Interface edits in a minibinder against a SWIM-type domain protein

The starting design is a helical minibinder of 90 residues that rests its third and fourth helices against a SWIM-type domain-containing protein from Methanobacteriaceae.

Target sequence: MASRIIEGYKLYKNNDVIIEHYEPDHVIFKVKNNKNTDYYIVSMIYGYWNCDCADYQFRNQRNPGSFYCKHLQAAQFKLHDLLENKKEGNS

Starting binder sequence: QSFIEIIDLLLKFLENLKKGKKDEKALEEIVEKAEKMGPTSSKAKRLFKIHFETFVQDYEETEGKFSKEEVEILIEIFKKIRKLVEKEEQ

A model of the two together, with the target as the first chain:
């Protein structure tokens, strides 16, 4: 079984995370699937993360936040990079 | 106990893991310390908590069987997170 944190980091480093919409409390990401033919939608809305992939949706139904899919991991790295770059004013 | 100290303990665990040493007692202590830190409004610290929790799940599911290359990636990840936490605390 592949490590989710490692696979998420690879998606992020490979530029497979695209910012679709950005507002301070409403961010939408598109994250490429393994075949690079489609995207999963990841959102952060008022601090609440969601991903439309099957692993996230089915595993989190009873216990929200108990499972962290690779797409959510990738999007979190992308968002934090954007926020740090805006704070520094260099990017 | 600060997040920086917890991350440094984790990085030490990962350096040992890269050498083939599974110091699982150290990992258990890191998990306990991380759980005691409680909720935080810090984005970098939340990033650490979520990624660390995912790592622990991955570690348990793989029985700690990571390649040397995979461990090097994990070290890179948590070094990046350490830097972000460090900047927020300054």
């Amino acid at each position: 079984m592949a490590s989710r944190i490692i696979e998420g980091y690879k998606l992020y480093k490979n530029n497979d995370v695209i910012i679709e919409h950005y507002e301070p409390d409403h961010v939408i990401f598109k994250v490429k699937n393994n075949k690079n033919t489609d995207y999963y939608i990841v959102s952060m809305i008022y601090g609440y993360w969601n991903c439309d992939c099957a692993d996230y949706q089915f595993r989190n139904q009873r216990n929200p936040g108990s499972f962290y899919c690779k797409h959510l991991q990738a999007a979190q790295f992308k968002l934090h990079d954007l926020l740090e770059n805006k704070k520094e004013g260099n990017s | 106990q600060s997040f920086i100290e917890i991350i440094d303990l984790l990085l030490k665990f990962l350096e040992n893991l890269k050498k083939g040493k599974k110091d699982e007692k150290a990992l258990e202590e890191i998990v306990e310390k991380a759980e005691k830190m409680g909720p935080t409004s810090s984005k970098a610290k939340r990033l650490f908590k979520i990624h660390f929790e995912t790592f622990v799940q991955d570690y348990e599911e793989t029985e700690g069987k990571f390649s040397k290359e995979e461990v090097e990636i994990l070290i890179e990840i948590f070094k990046k997170i350490r830097k972000l936490v460090e900047k927020e605390e300054q």

All structures and binding effects are computed, not measured. At one end of the interface, binder D58 and E61 pair with target R4. In the middle, binder H51 and I77 meet the hydrophobic target residues I5 and F77. Toward the other end, binder K43, K80 and L84 face the target's last helix. Each candidate is made from the best design so far, the incumbent, and compared with it.

The first candidate changes F to A at position 55 and I to L at position 77, and scores below the starting design. Binder I77 lies against target I5, Y9 and F77, whereas F55 has no persistent partner on the target. The variant cannot be placed reliably, so altered fit at 77 and lost internal support at 55 are only possible causes.

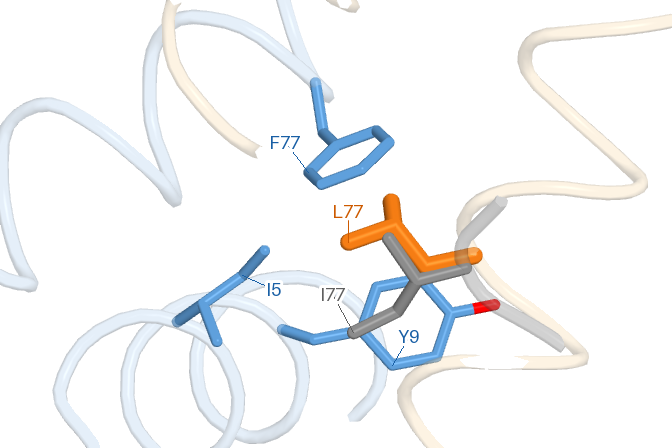
I to L at position 77, overlaid on the earlier pose, with the old side chain gray, the new one orange and target I5, Y9 and F77 blue. Each close-up shows one of several predicted models, with close polar atoms joined by dashes; the text counts only contacts that most of the models share.

With E to G at position 70, K to V at position 80 and K to L at position 87, predicted affinity falls sharply. In the incumbent, E70 touches target I6, and K80 hydrogen-bonds to target Y12 and forms a salt bridge with target D81. Valine can make neither bond, and glycine may loosen the helix, but the variant's placement is too uncertain to assign a cause.

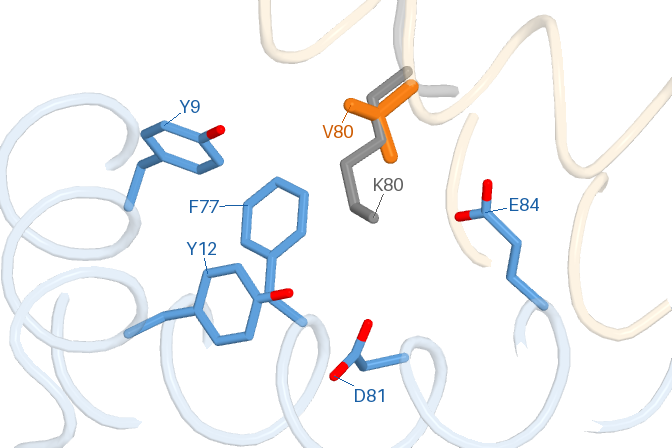
K to V at position 80, with target Y12, F77 and D81.

The calculation disfavors the next candidate, which combines A to Y at position 44, E to I at position 76 and L to H at position 84. Isoleucine cannot reproduce the hydrogen bond from binder E76 to target Y9, and histidine replaces a leucine lying against target H80 and E84. No dependable binding geometry emerges, leaving the effect of the bulky tyrosine unknown.

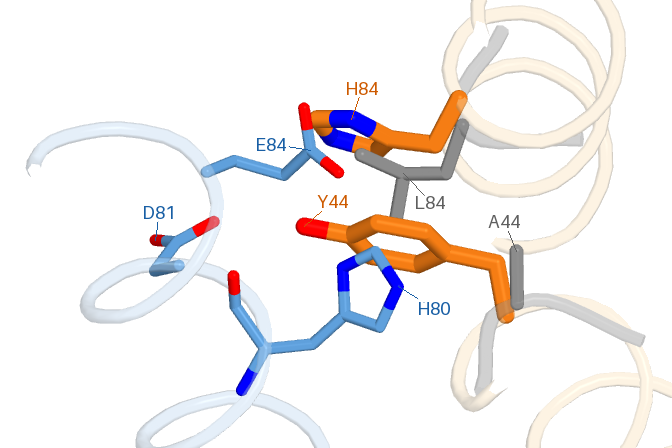
L to H at position 84 and A to Y at position 44, overlaid on the earlier pose near target H80, D81 and E84.

Changing H to N at position 51, E to T at position 76 and F to Y at position 78 makes the modelled interface deteriorate. Binder H51 fits against target I5, Q76 and F77, which the smaller asparagine only grazes. Threonine loses the hydrogen bond to target Y9, while position 78 stays marginal. Shorter reach may explain the result, along with a loosening of binder D58 from target R4 and I5.

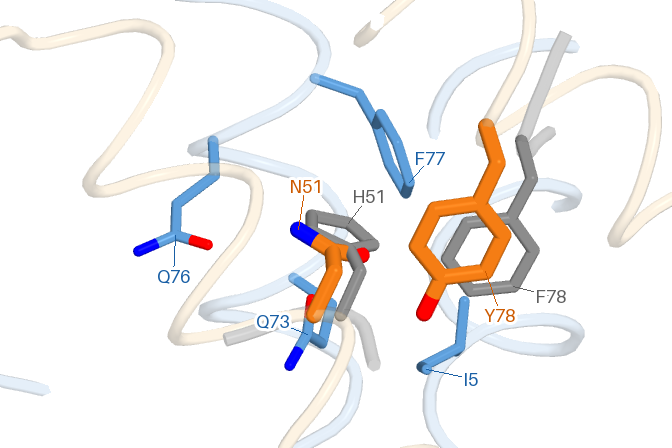
H to N at position 51 and F to Y at position 78, with target I5, Q73, Q76 and F77.

A candidate carrying K to M at position 43 and T to R at position 62 scores far above the starting design and becomes the incumbent. Where lysine touched only target L83, methionine reaches a hydrophobic patch of target M44, L79 and L83, a natural match for its flexible, uncharged chain. Arginine hydrogen-bonds to the backbone of target M1, which threonine hardly reached. Either edit or both could supply the gain.

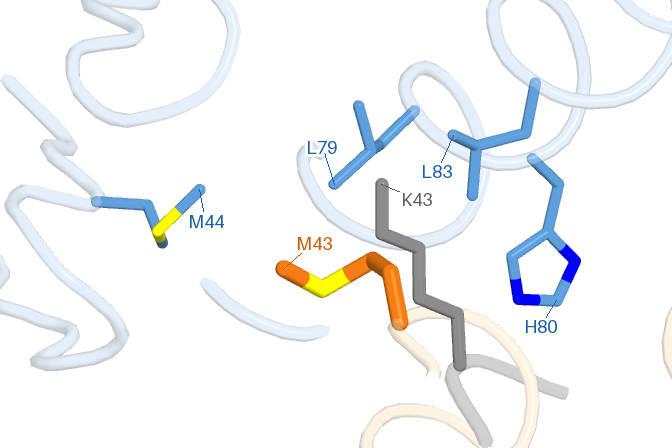
K to M at position 43, with target M44, L79, H80 and L83.

On this new background, D to L at position 58, E to R at position 61 and K to Y at position 87 are strongly disfavored. Binder D58 hydrogen-bonds to target S3 and the backbone of target R4 and I5, and both acids form salt bridges with target R4. Position 87 originally touches target K87. The variant has no reliable placement, but removing both acids and adding a positive charge near the target arginine is plausibly costly.

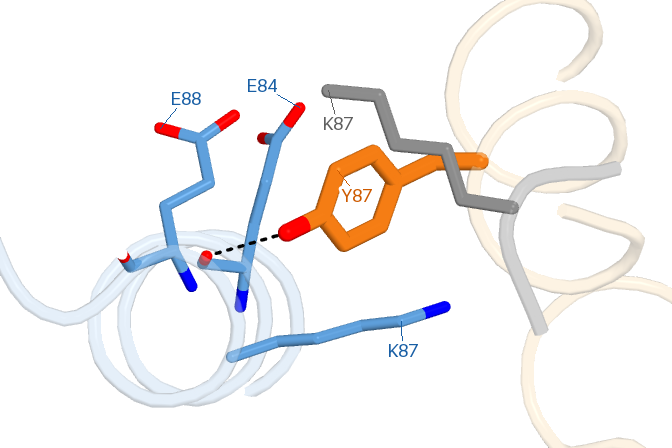
K to Y at position 87, with target E84, K87 and E88.

E to Y at position 61 with K to R at position 87 leaves predicted affinity about level, and neither is kept. Tyrosine gives up the salt bridge to target R4 and leans on target M1, while arginine gains salt bridges to target E84 and E88. The changes may offset each other, or both may matter little.

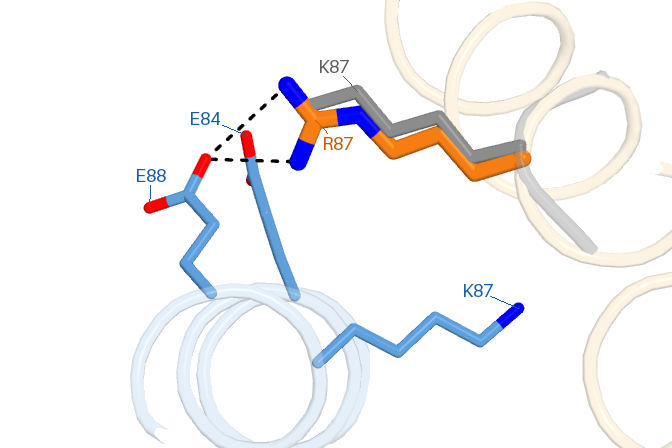
K to R at position 87, with target E84, K87 and E88.

After H to L at position 51 and L to E at position 84, predicted affinity falls. Leucine preserves contact with target I5 and F77 but cannot make the hydrogen bonds that the incumbent's H51 forms with target Q73 and H80. The new glutamate also sits close to target E84. Lost bonding and charge repulsion are both reasonable explanations.

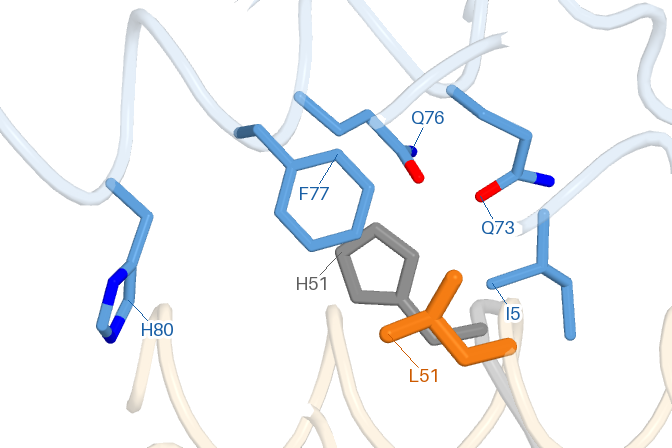
H to L at position 51, with target I5, Q73, F77 and H80.

The pair D to E at position 58 and E to V at position 70 scores far below the incumbent. The longer acid still bonds to target S3 but loses the salt bridge to target R4 and the backbone bond to target I5. Valine stays against target I6, while binder E76 separates from target Y9. The cost could arise on either binder helix.

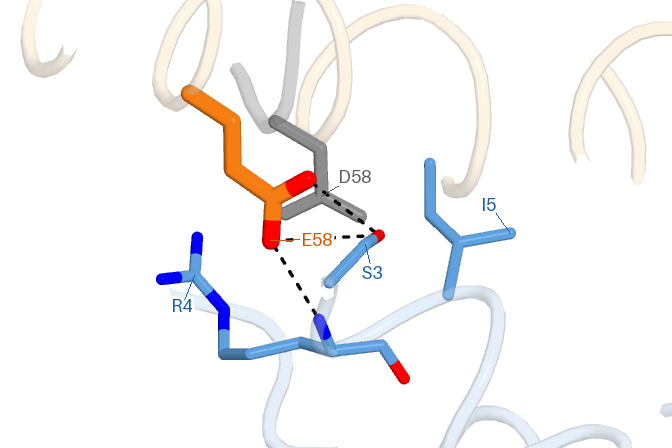
D to E at position 58, with target S3, R4 and I5.

With A to V at position 44, I to Y at position 50 and L to F at position 84, the modelled interface improves, and all three edits are carried forward. Tyrosine keeps the contacts with target Y68 and Q76 and extends to the aromatic target W49. Valine brushes target H80 and L83, and phenylalanine lies against target H80 and E84. Binder K87 gains a salt bridge to target E84 as binder K80 loses one. Fuller packing may help, though no single edit can be credited.

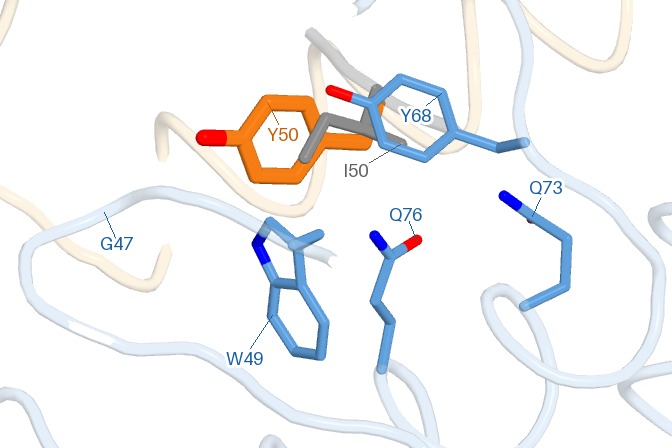
I to Y at position 50, with target W49, Y68 and Q76.

Next come H to M at position 51, Q to L at position 57 and K to F at position 80, and predicted affinity drops steeply. Methionine stays beside target F77 without bonding to target Q73 or H80. Leucine loses the backbone bond to target S66, and phenylalanine replaces the bonds to target Y12 and D81 with simple contact to the latter. Hydrophobic bulk appears to be a poor substitute for this set of polar interactions.

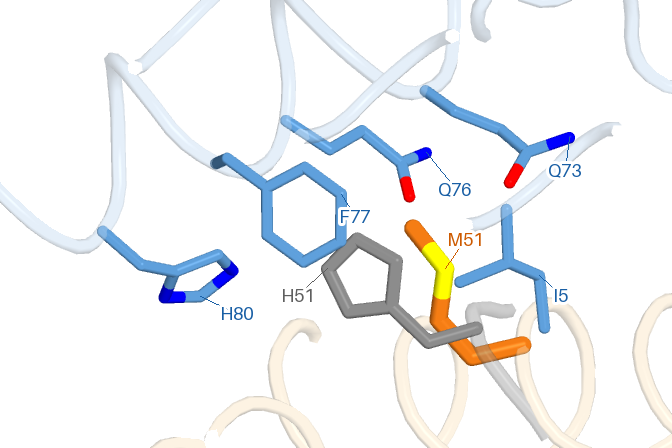
H to M at position 51, with target Q73, F77 and H80.

Y to I at position 50 together with F to N at position 84 scores on a par with the incumbent, which stays. Isoleucine retains only the contact with target Y68, but asparagine hydrogen-bonds to target H80 and binder V44 settles against target L83. These gains may compensate for the lost aromatic surface.

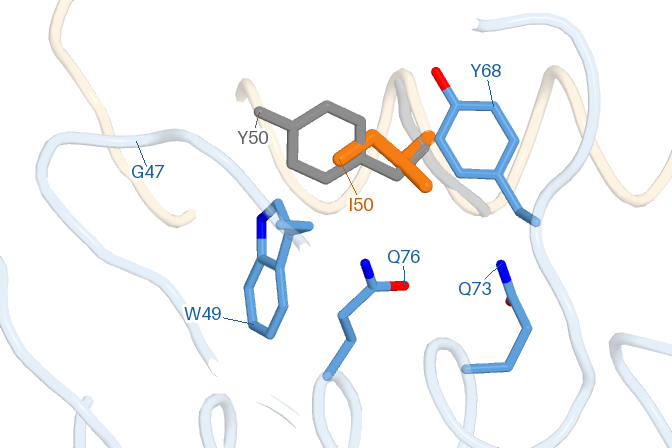
Y to I at position 50, with target W49, Y68 and Q76.

The combination of L to F at position 47, E to I at position 61 and K to R at position 87 is heavily disfavored. Phenylalanine trades contact with target L79 for target F77, and binder M43 and Y50 lose target M44 and W49, respectively, suggesting crowding. Isoleucine removes salt bridges to target R4 and R59, while arginine pairs with target E84 and E88. Losing binder E61 alongside this arginine was tolerated earlier, which casts suspicion on position 47 without isolating it.

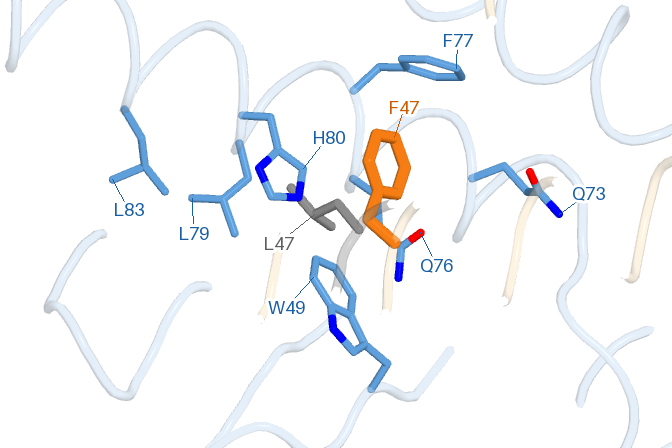
L to F at position 47, with target Q76, F77, L79 and H80.

Predicted affinity is essentially unchanged by Y to I at position 50 and D to E at position 58, and the incumbent is retained. Isoleucine gives up target W49. Glutamate again misses the backbone of target I5, but here keeps the salt bridge to target R4. The longer acid can therefore be accommodated, and the earlier loss may reflect its partner edit or the different background.

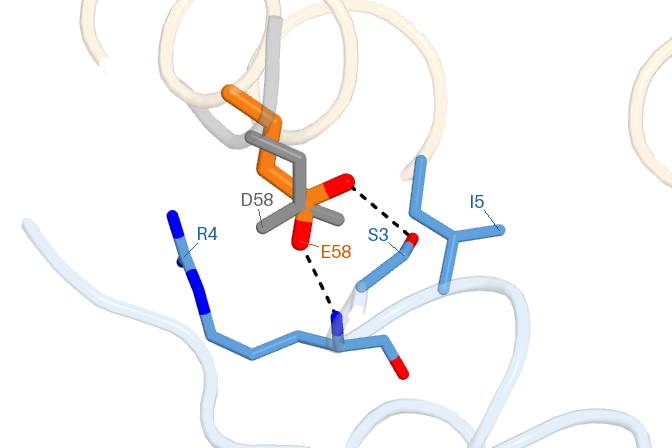
D to E at position 58, with target S3, R4 and I5.

A candidate with F to Y at position 3, Y to I at position 50 and E to D at position 88 roughly ties with the incumbent and is set aside. Binder position 3 makes no lasting contact, and either acid at 88 only skims target K87. Isoleucine keeps just target Y68, again suggesting that tyrosine's extra reach is dispensable.

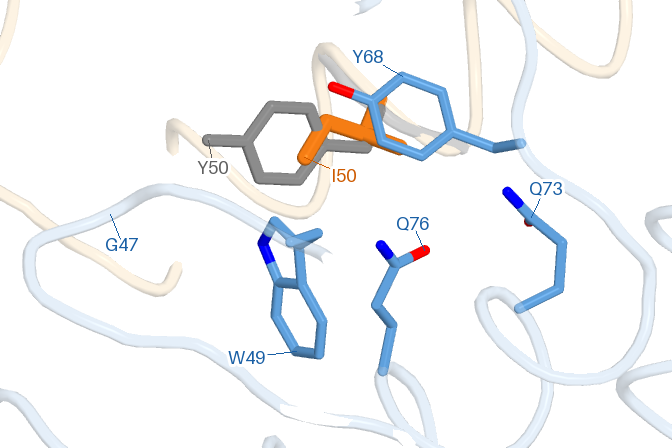
Y to I at position 50, with target W49, Y68 and Q76.

When L to F at position 47 is paired with F to P at position 84, the modelled interface deteriorates. The new ring adds contact with target L83, yet binder M43 again loses target M44, and binder H51 loses its bond to target H80. Proline scarcely reaches target H80 and E84 and may distort the fourth helix. Either edit could be responsible.

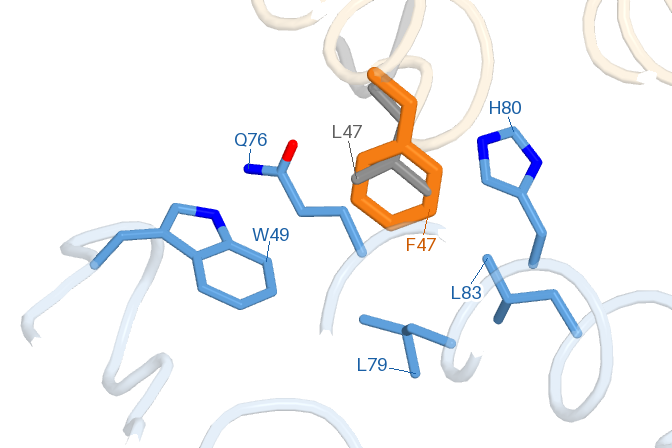
L to F at position 47, with target Q76, L79, H80 and L83.

The calculation is about indifferent to Y to I at position 50, F to N at position 84 and E to D at position 88, so none is adopted. As before, isoleucine touches target Y68, asparagine bonds to target H80, and binder V44 meets target L83. Aspartate loses only a glancing contact with target K87.

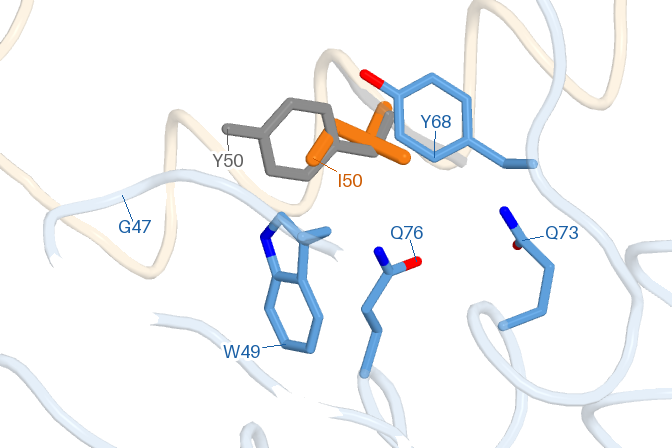
Y to I at position 50, with target W49, Y68 and Q76.

F to L at position 84 and E to Q at position 88 score much like the incumbent and are not retained. Leucine covers target H80 and E84 as phenylalanine does, so a ring seems unnecessary, and glutamine remains peripheral. Binder V44 gains contact with target L83, while binder E76 loses a salt bridge to target K13.

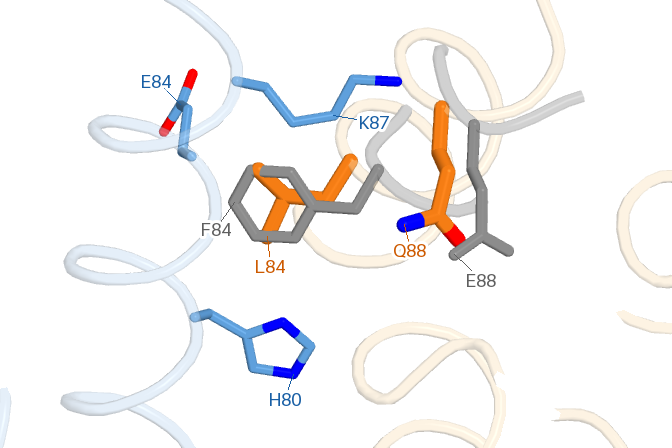
F to L at position 84 and E to Q at position 88, with target H80, E84 and K87.

With E to D at position 70 and E to D at position 88, predicted affinity holds about steady and the incumbent stands. Both edits shorten a side chain while preserving its charge. Position 70 still touches target I6, and position 88 remains at the fringe near target K87.

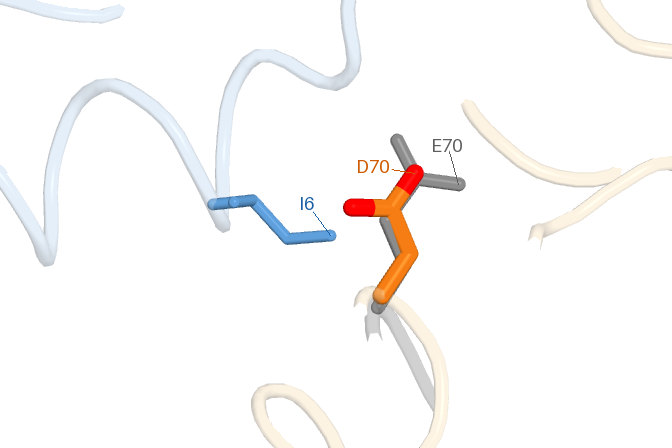
E to D at position 70, with target I6.

The best design overall carries K to M at position 43, A to V at position 44, I to Y at position 50, T to R at position 62 and L to F at position 84. It scores far above the starting design, and its interface is modelled with confidence.

Final binder sequence: QSFIEIIDLLLKFLENLKKGKKDEKALEEIVEKAEKMGPTSSMVKRLFKYHFETFVQDYEEREGKFSKEEVEILIEIFKKIRKFVEKEEQ

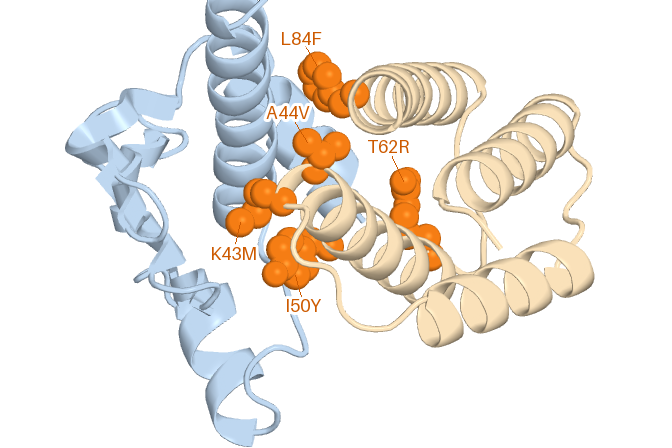
The final complex, with the target pale blue, the binder pale orange and side chains that differ from the start as orange spheres.

Against this target, the predictions favor hydrophobic contact combined with well-placed polar groups. The largest gain comes jointly from binder M43, on the patch of target M44, L79 and L83, and binder R62, at the backbone of target M1. The favored designs keep an acid at 58 for target S3 and R4, histidine at 51 for target Q73 and H80, and lysine at 80 for target Y12 and D81. They also keep aliphatic side chains at 47 and 77 and glutamate at 76 beside target Y9. With valine at 44, position 50 accepts tyrosine or isoleucine, and position 84 accepts phenylalanine, leucine or asparagine.

The calculation disfavors candidates that replace binder H51, put hydrophobic residues at 58 or 80, enlarge 47 to phenylalanine, exchange the acid at 70 for glycine or valine, or place glutamate or proline at 84. Because every candidate carries several edits, these preferences are inferences from combinations.